The target is the mitochondrial 22 kDa heat shock protein of Phtheirospermum japonicum, possibly just one domain of it.

Target sequence: MSRYMKLKHTDDALHLRFFMPGVAKEDAKVYLDKSELVAEGVKEKDFEDDKDDYMLRFRIHLPMHHVKANAITTEMKNGALKVCVPLINAQLLQPCF

The site spans strands and neighboring loops. It is rich in acidic residues (Glu26, Asp27, Glu40, Asp52 and Asp53), with Lys29, Val42 and Met55 offering surfaces for packing. The binder is a 119-residue nanobody, numbered sequentially rather than by an antibody scheme.

Starting binder: QVQLVESGGGLVQAGGTLKLSCAASGSISSLYSMAWYRQAPGKQRELVASILSVGMNYYADSVKGRFTISKDNAENTLYLRMNSLKPEDTAVYYCKATYRRGDRAKRYWGQGTQVTVSS

This is the structural model for those sequences.
């Protein structure tokens, strides 16, 4: 894992954290591309005289046979995009609580 | 250049309803995101609502349950339906759109529309 992405596997979910400083909540997106989770963000330019903002993109392979892909949740907090991917056999009713 | 045209603001009594519109002139295929912000007198501009993904929307805690964001892709128009309005919702409401080209992006703001809620 790069320093820009962290993964934690619990009994009930995969928890992902993507470091996205300077990305507004409305400019962060998560979607699936085949068996990959894609996290994108529009990073605010560093200085006023920079030209345009930059797109950030992270990809991670998901074990699609073991996750509830339709129950993925996201939260942007403190410059990080947090993503929770519930496991199919999770014992908790709400594993991303 | 992209232009954002807001409309639908005005004066309304507390408990009333308004519907804001934001028509965007840019190409639909390059549109990355749209959101509503507001700025009350003496306060910083704050995010009110945005469309995060298909079927998923963000709302500030202060408006959750009362405001509904939606988008008409055919008309490239963002809406904000505001129910149960409170004096605290008084602000200039701004539309923001982000357009993508490759690995670059550009943000645009509308001129704003005034919403005033009287007690």

All structures and binding outcomes here are computed, not measured. Each candidate is compared with the baseline, the best design up to that point, and substitutions always refer to the binder.

The first candidate, p.Arg107Tyr in CDR3, is expected to reduce affinity. Arg107 forms salt bridges with target Asp27 and Asp53 and hydrogen-bonds to the backbone of target Val42. The variant has no reliable pose, but losing a positive charge between these acids is a plausible cause.

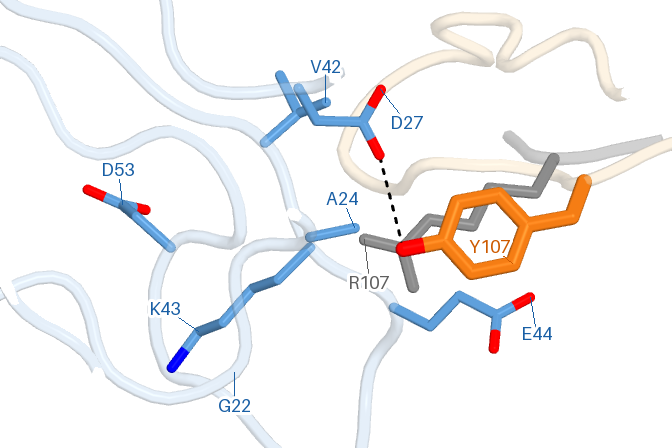
p.Arg107Tyr near target Asp27, Val42 and Asp53, with the old side chain gray, the new one orange and target residues blue. Only one of the repeated predictions is pictured each time, with dashes for its possible hydrogen bonds; the text counts only contacts that most of the models share.

For p.Leu52Phe + p.Ala105Arg, the result is a large predicted loss. Leu52 in CDR2 only grazes the target, while Ala105 in CDR3 rests on target Val42 and Met55 and pairs its backbone with target Asp53. Arginine may be too bulky there, though no dependable pose emerges and neither substitution is isolated.

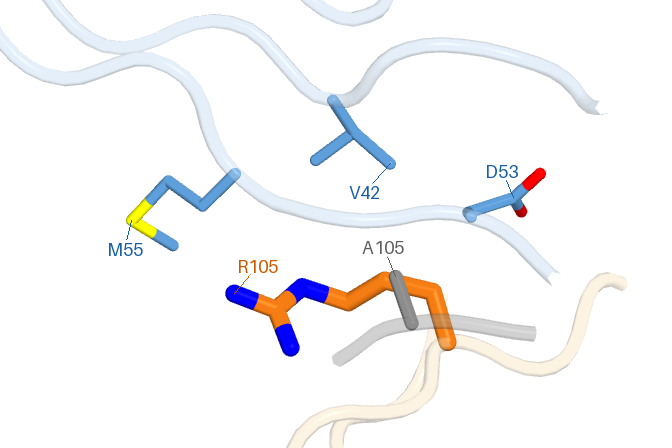
p.Ala105Arg beside target Val42, Asp53 and Met55.

The CDR2 substitution p.Val54Asn is expected to enhance affinity. Valine makes no lasting contact, whereas asparagine lies against target Lys29 and hydrogen-bonds to the backbone of target Val30. Binder Leu52, Ser53 and Met56 also engage that lysine. The polar amide seems to settle CDR2 against the strand, outweighing the lost Lys96 salt bridge to target Glu26 and Tyr32 backbone bond to target Lys29. This becomes the baseline.

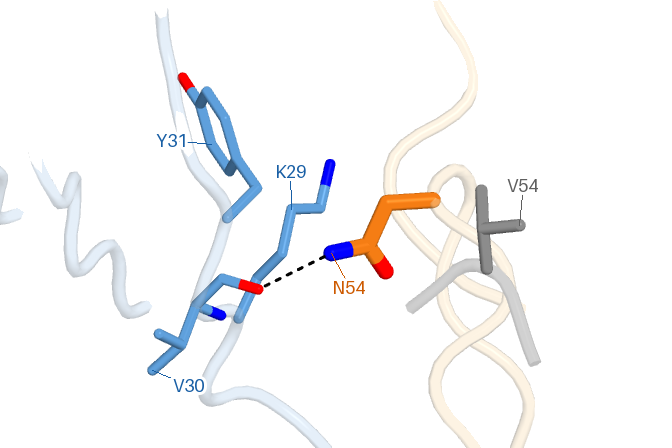
p.Val54Asn near target Lys29, Val30 and Tyr31, with the old binder laid onto the new pose.

Combining p.Tyr32Leu + p.Arg107Lys is expected to reduce affinity sharply. Tyr32 in CDR1 covers target Asp27, Lys29, Glu40, Val42 and Met55, and hydrogen-bonds to the backbone of both acids. Leucine lacks its ring and hydroxyl. Lysine keeps the charge of Arg107 but may bridge target Asp27 and Asp53 less well. With no convincing pose, either could be responsible.

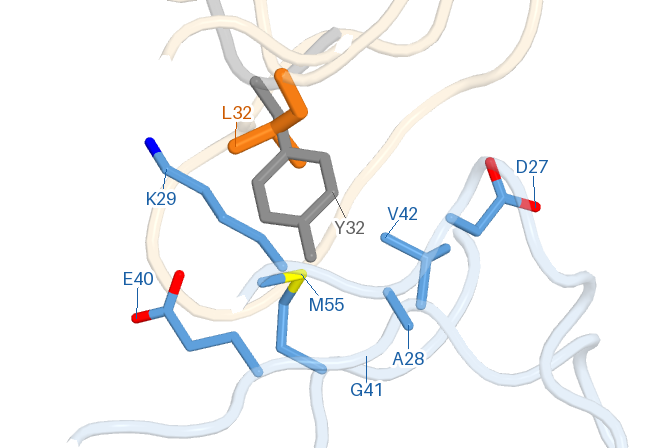
p.Tyr32Leu among target Asp27, Lys29, Glu40, Val42 and Met55.

Next, p.Tyr32Trp + p.Leu52Phe gives a predicted gain. Tryptophan covers the same patch as tyrosine and hydrogen-bonds to target Glu40. Phenylalanine extends the contact at position 52 from target Lys29 alone to the stretch from Glu26 to Lys29. Binder Arg100 also reaches target Met55, and Arg104 bonds to the backbone of target Asp52. Broader aromatic packing probably helps, and both substitutions enter the baseline with the credit undivided.

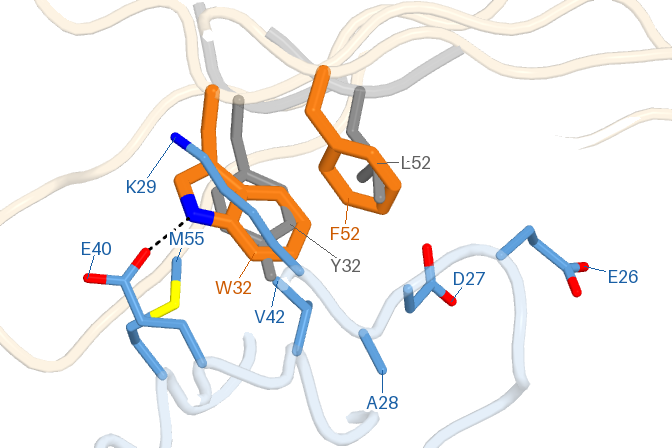
p.Tyr32Trp + p.Leu52Phe against target Glu26 to Lys29, Glu40, Val42 and Met55.

A large predicted loss follows p.Arg100Phe in CDR3. Phenylalanine still touches target Met55, but the salt bridge to target Glu40 disappears, as does the Arg104 bond to target Asp52. The charge pair appears to matter more than any relief from removing a positive charge near target Arg57.

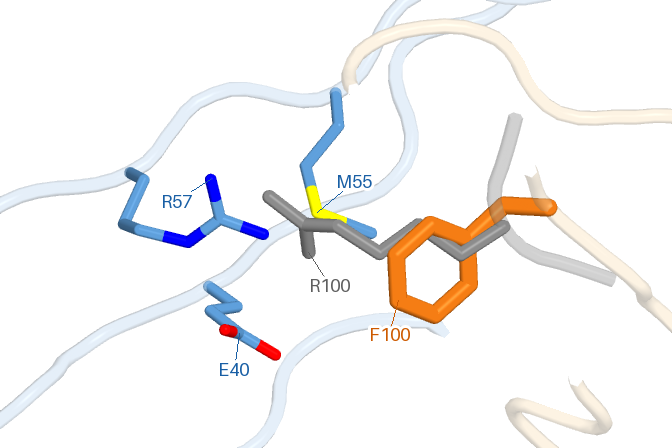
p.Arg100Phe near target Glu40, Met55 and Arg57.

On its own, p.Trp32Leu is expected to reduce affinity greatly, and it yields no reliable pose. Leucine can neither match the flat surface of tryptophan nor hydrogen-bond to target Glu40, which suggests that hydrophobicity alone is insufficient here.

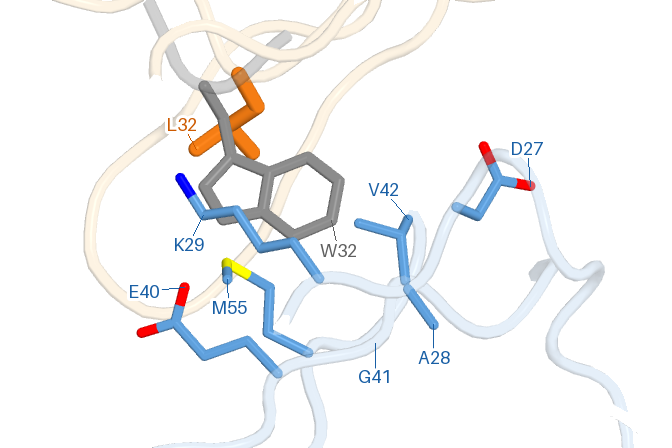
p.Trp32Leu among target Asp27, Lys29, Glu40, Val42 and Met55.

The CDR3 pair p.Thr98Ser + p.Arg100Met also brings a large predicted loss. Thr98 only brushes target Val42, while methionine cannot replace the Arg100 salt bridge to target Glu40. The pose is uncertain, but the phenylalanine result makes position 100 the likelier cause.

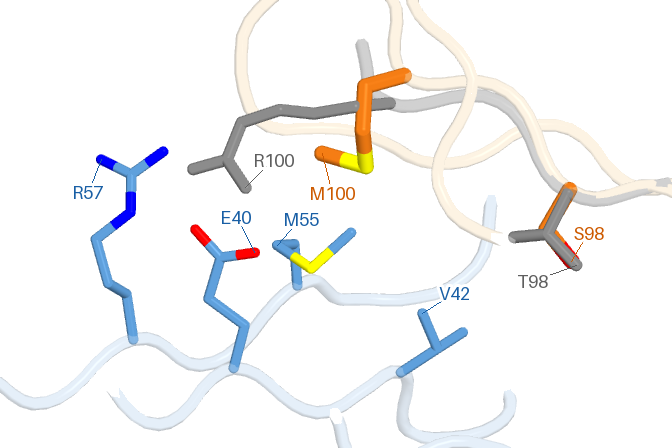
p.Thr98Ser + p.Arg100Met near target Glu40, Val42, Met55 and Arg57, with the variant laid onto the earlier pose.

With p.Ser50Leu + p.Tyr58Ser + p.Asp103Arg, predicted affinity is about unchanged. In CDR2, Leu50 adds packing against target Glu26, Ser58 gives up the tyrosine's contacts with target Lys25 and Thr74, and Phe52 slips off target Asp27. Position 103 in CDR3 keeps its backbone bond to target Met55. These effects may be small or may cancel, and the baseline stays.

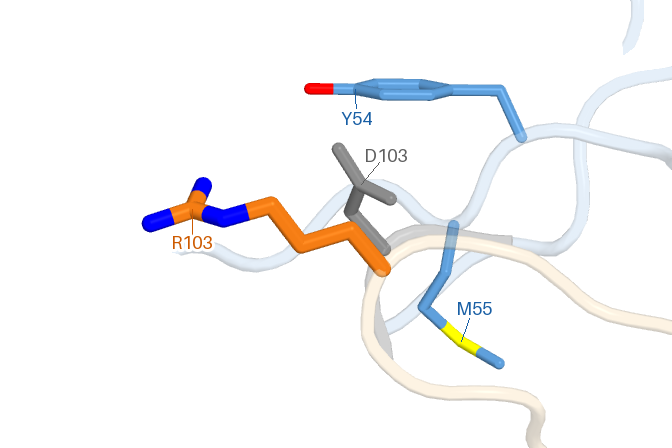
p.Asp103Arg beside target Tyr54 and Met55.

Alone, p.Asp103Arg is predicted to be roughly neutral. Both residues bind target Met55 backbone to backbone, which probably explains why even a charge reversal is tolerated.

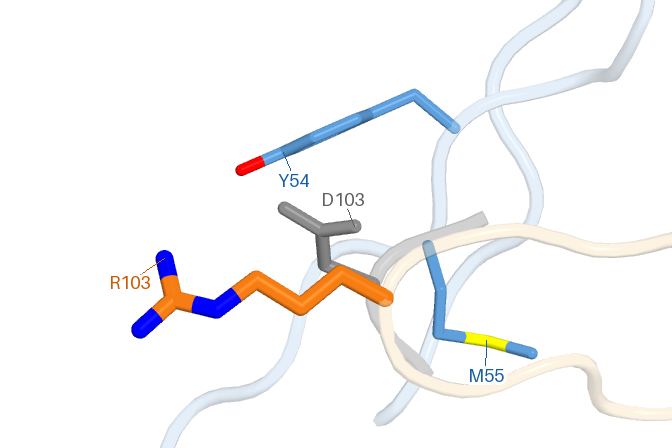
p.Asp103Arg as a single substitution near target Tyr54 and Met55.

The candidate p.Trp32Leu + p.Ser53Glu + p.Arg104Met is expected to reduce affinity substantially. The baseline's Ser53 hydrogen-bonds to target Lys29, and its Arg104 lies against target Asp52 and Tyr54. The variant cannot be placed with confidence. Since Leu32 alone gives a large predicted loss, little can be learned about the other two.

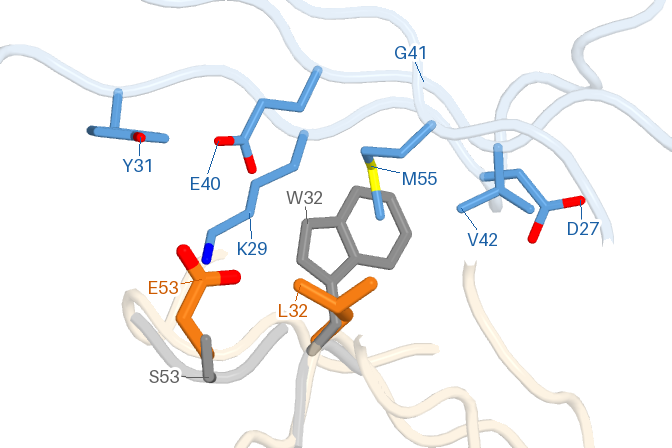
p.Trp32Leu + p.Ser53Glu near target Asp27, Lys29, Tyr31 and Glu40, with the variant laid onto the earlier pose.

Taken singly, p.Tyr58Ser leaves predicted affinity much the same. Packing against target Lys25 and a hydrogen bond to target Thr74 vanish, while Trp32 picks up target Ala28 and Phe52 leaves target Asp27. The tyrosine's contacts appear dispensable.

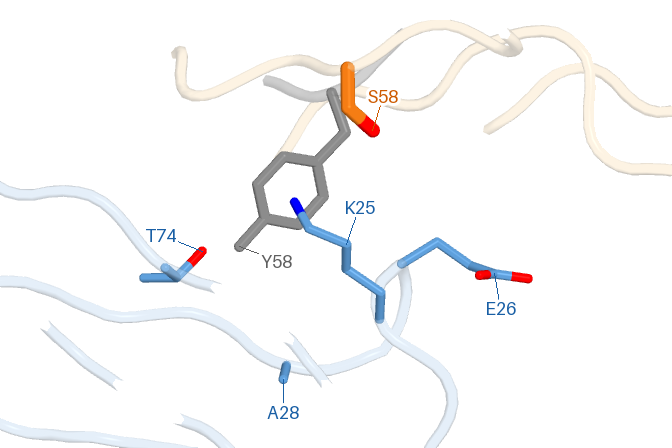
p.Tyr58Ser near target Lys25, Glu26, Ala28 and Thr74.

For p.Trp32Tyr + p.Met56Val + p.Lys106Arg, little change in affinity is expected. Tyrosine covers the same patch as tryptophan, consistent with either ring serving. Val56 loses the methionine's contact with target Val30. In CDR3, where Lys106 hardly reaches the target, arginine forms a salt bridge with target Asp52 and bonds to the backbone of target Lys51. Lost contacts from binder Arg100 and Arg104 may help offset this. None is carried forward.

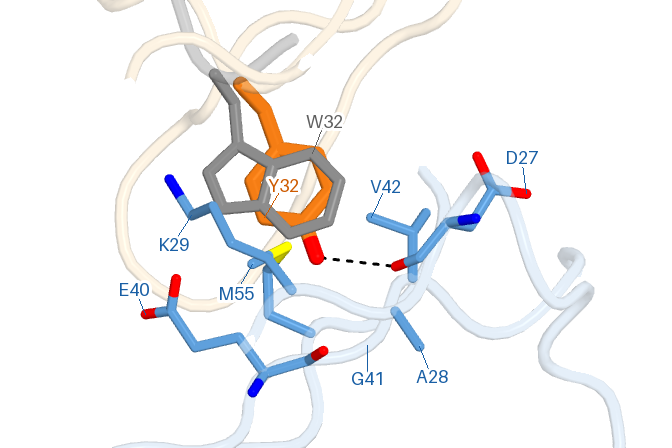
p.Trp32Tyr among target Asp27, Lys29, Glu40, Val42 and Met55.

The combination p.Met56Gly + p.Tyr58Asn + p.Lys106Arg produces a predicted gain and becomes the baseline. Gly56 no longer touches target Val30, and Asn58 only skims target Lys25 and Glu26. Arg106 again pairs with target Asp52, now with Trp32 retained. That salt bridge is an appealing explanation, but it also appears in the previous, neutral candidate, so the contacts do not settle the cause.

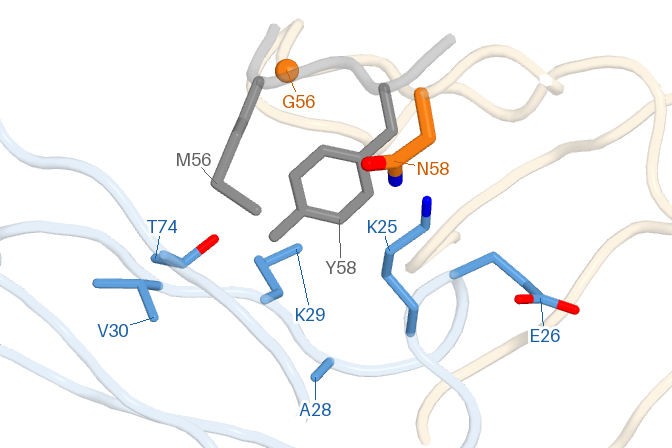
p.Met56Gly + p.Tyr58Asn near target Lys25, Glu26, Val30 and Thr74.

With p.Phe52Asn + p.Arg100Gln + p.Arg106Tyr comes a large predicted loss. Asn52 keeps only target Lys29 from the phenylalanine's footprint. Gln100 hydrogen-bonds to target Arg57 but gives up the salt bridge to target Glu40. Tyr106 merely rests against target Asp52, and binder Arg101 loses its salt bridge there too. New hydrogen bonds and packing apparently cannot replace the charge pairs, although no substitution is isolated.

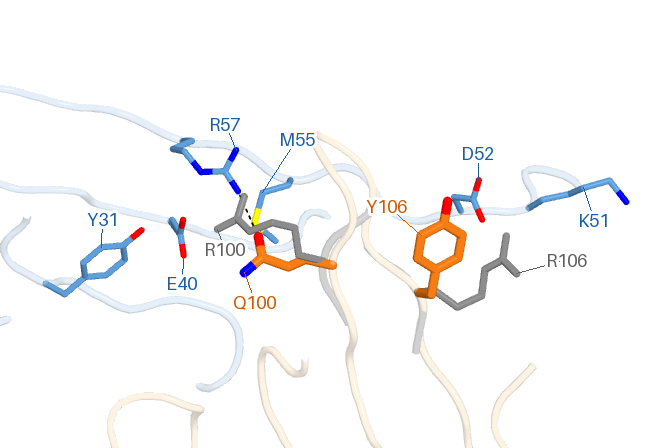
p.Arg100Gln + p.Arg106Tyr near target Glu40, Lys51, Asp52, Met55 and Arg57.

The pair p.Trp32Ala + p.Phe52Leu is expected to reduce affinity severely, and no trustworthy pose results. It removes both rings that contact target Lys29. Earlier baselines manage with Leu52, so the nearly empty position 32 is the stronger suspect.

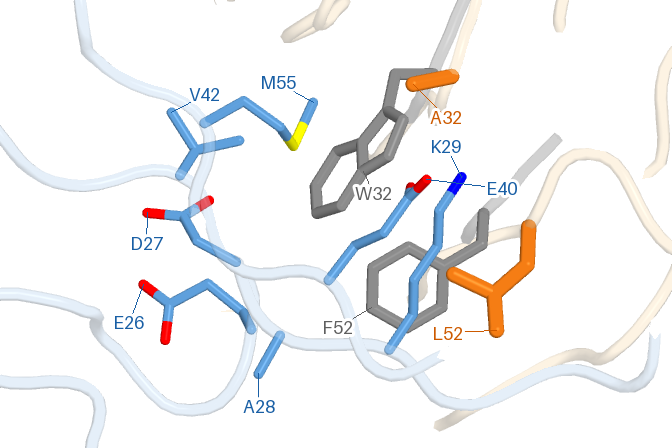
p.Trp32Ala + p.Phe52Leu near target Glu26 to Lys29, Glu40, Val42 and Met55.

The best design overall carries p.Tyr32Trp + p.Leu52Phe + p.Val54Asn + p.Met56Gly + p.Tyr58Asn + p.Lys106Arg. It shows a large predicted gain over the start, with a confidently modelled interface.

Final binder: QVQLVESGGGLVQAGGTLKLSCAASGSISSLWSMAWYRQAPGKQRELVASIFSNGGNNYADSVKGRFTISKDNAENTLYLRMNSLKPEDTAVYYCKATYRRGDRARRYWGQGTQVTVSS

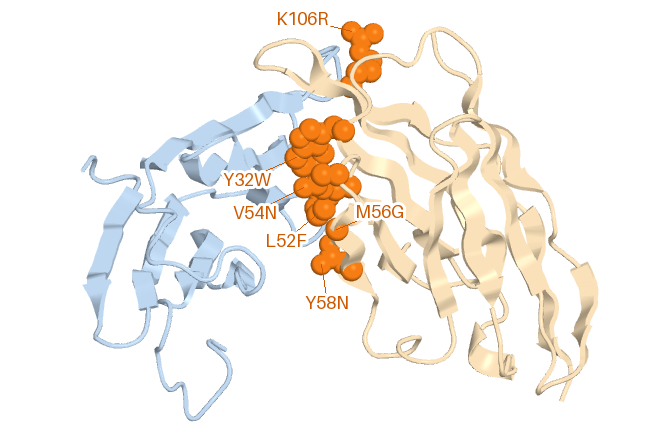
The final complex, with the target pale blue, the binder pale orange and side chains that differ from the start as orange spheres.

For this target, the predictions favor an aromatic anchor and a positively charged CDR3. Binder position 32 suits tryptophan or tyrosine, spread over target Asp27, Lys29, Glu40, Val42 and Met55. In CDR2, Asn54 is favored over valine, although its contacts do not persist in the final model. There, Phe52 and Ser53 hold target Lys29. In CDR3, the favored arrangement pairs Arg100 with target Glu40, Arg107 with target Asp53, Lys96 with target Asp27, and Arg101 and Arg106 with target Asp52. Of these, only positions 100 and 107 have support from single substitutions.

Binder positions 58 and 103 appear tolerant, the latter probably because it binds through its backbone. The predictions argue against leucine or alanine at 32, uncharged replacements for Arg100 or Arg107 and, more tentatively, a bulky side chain at 105.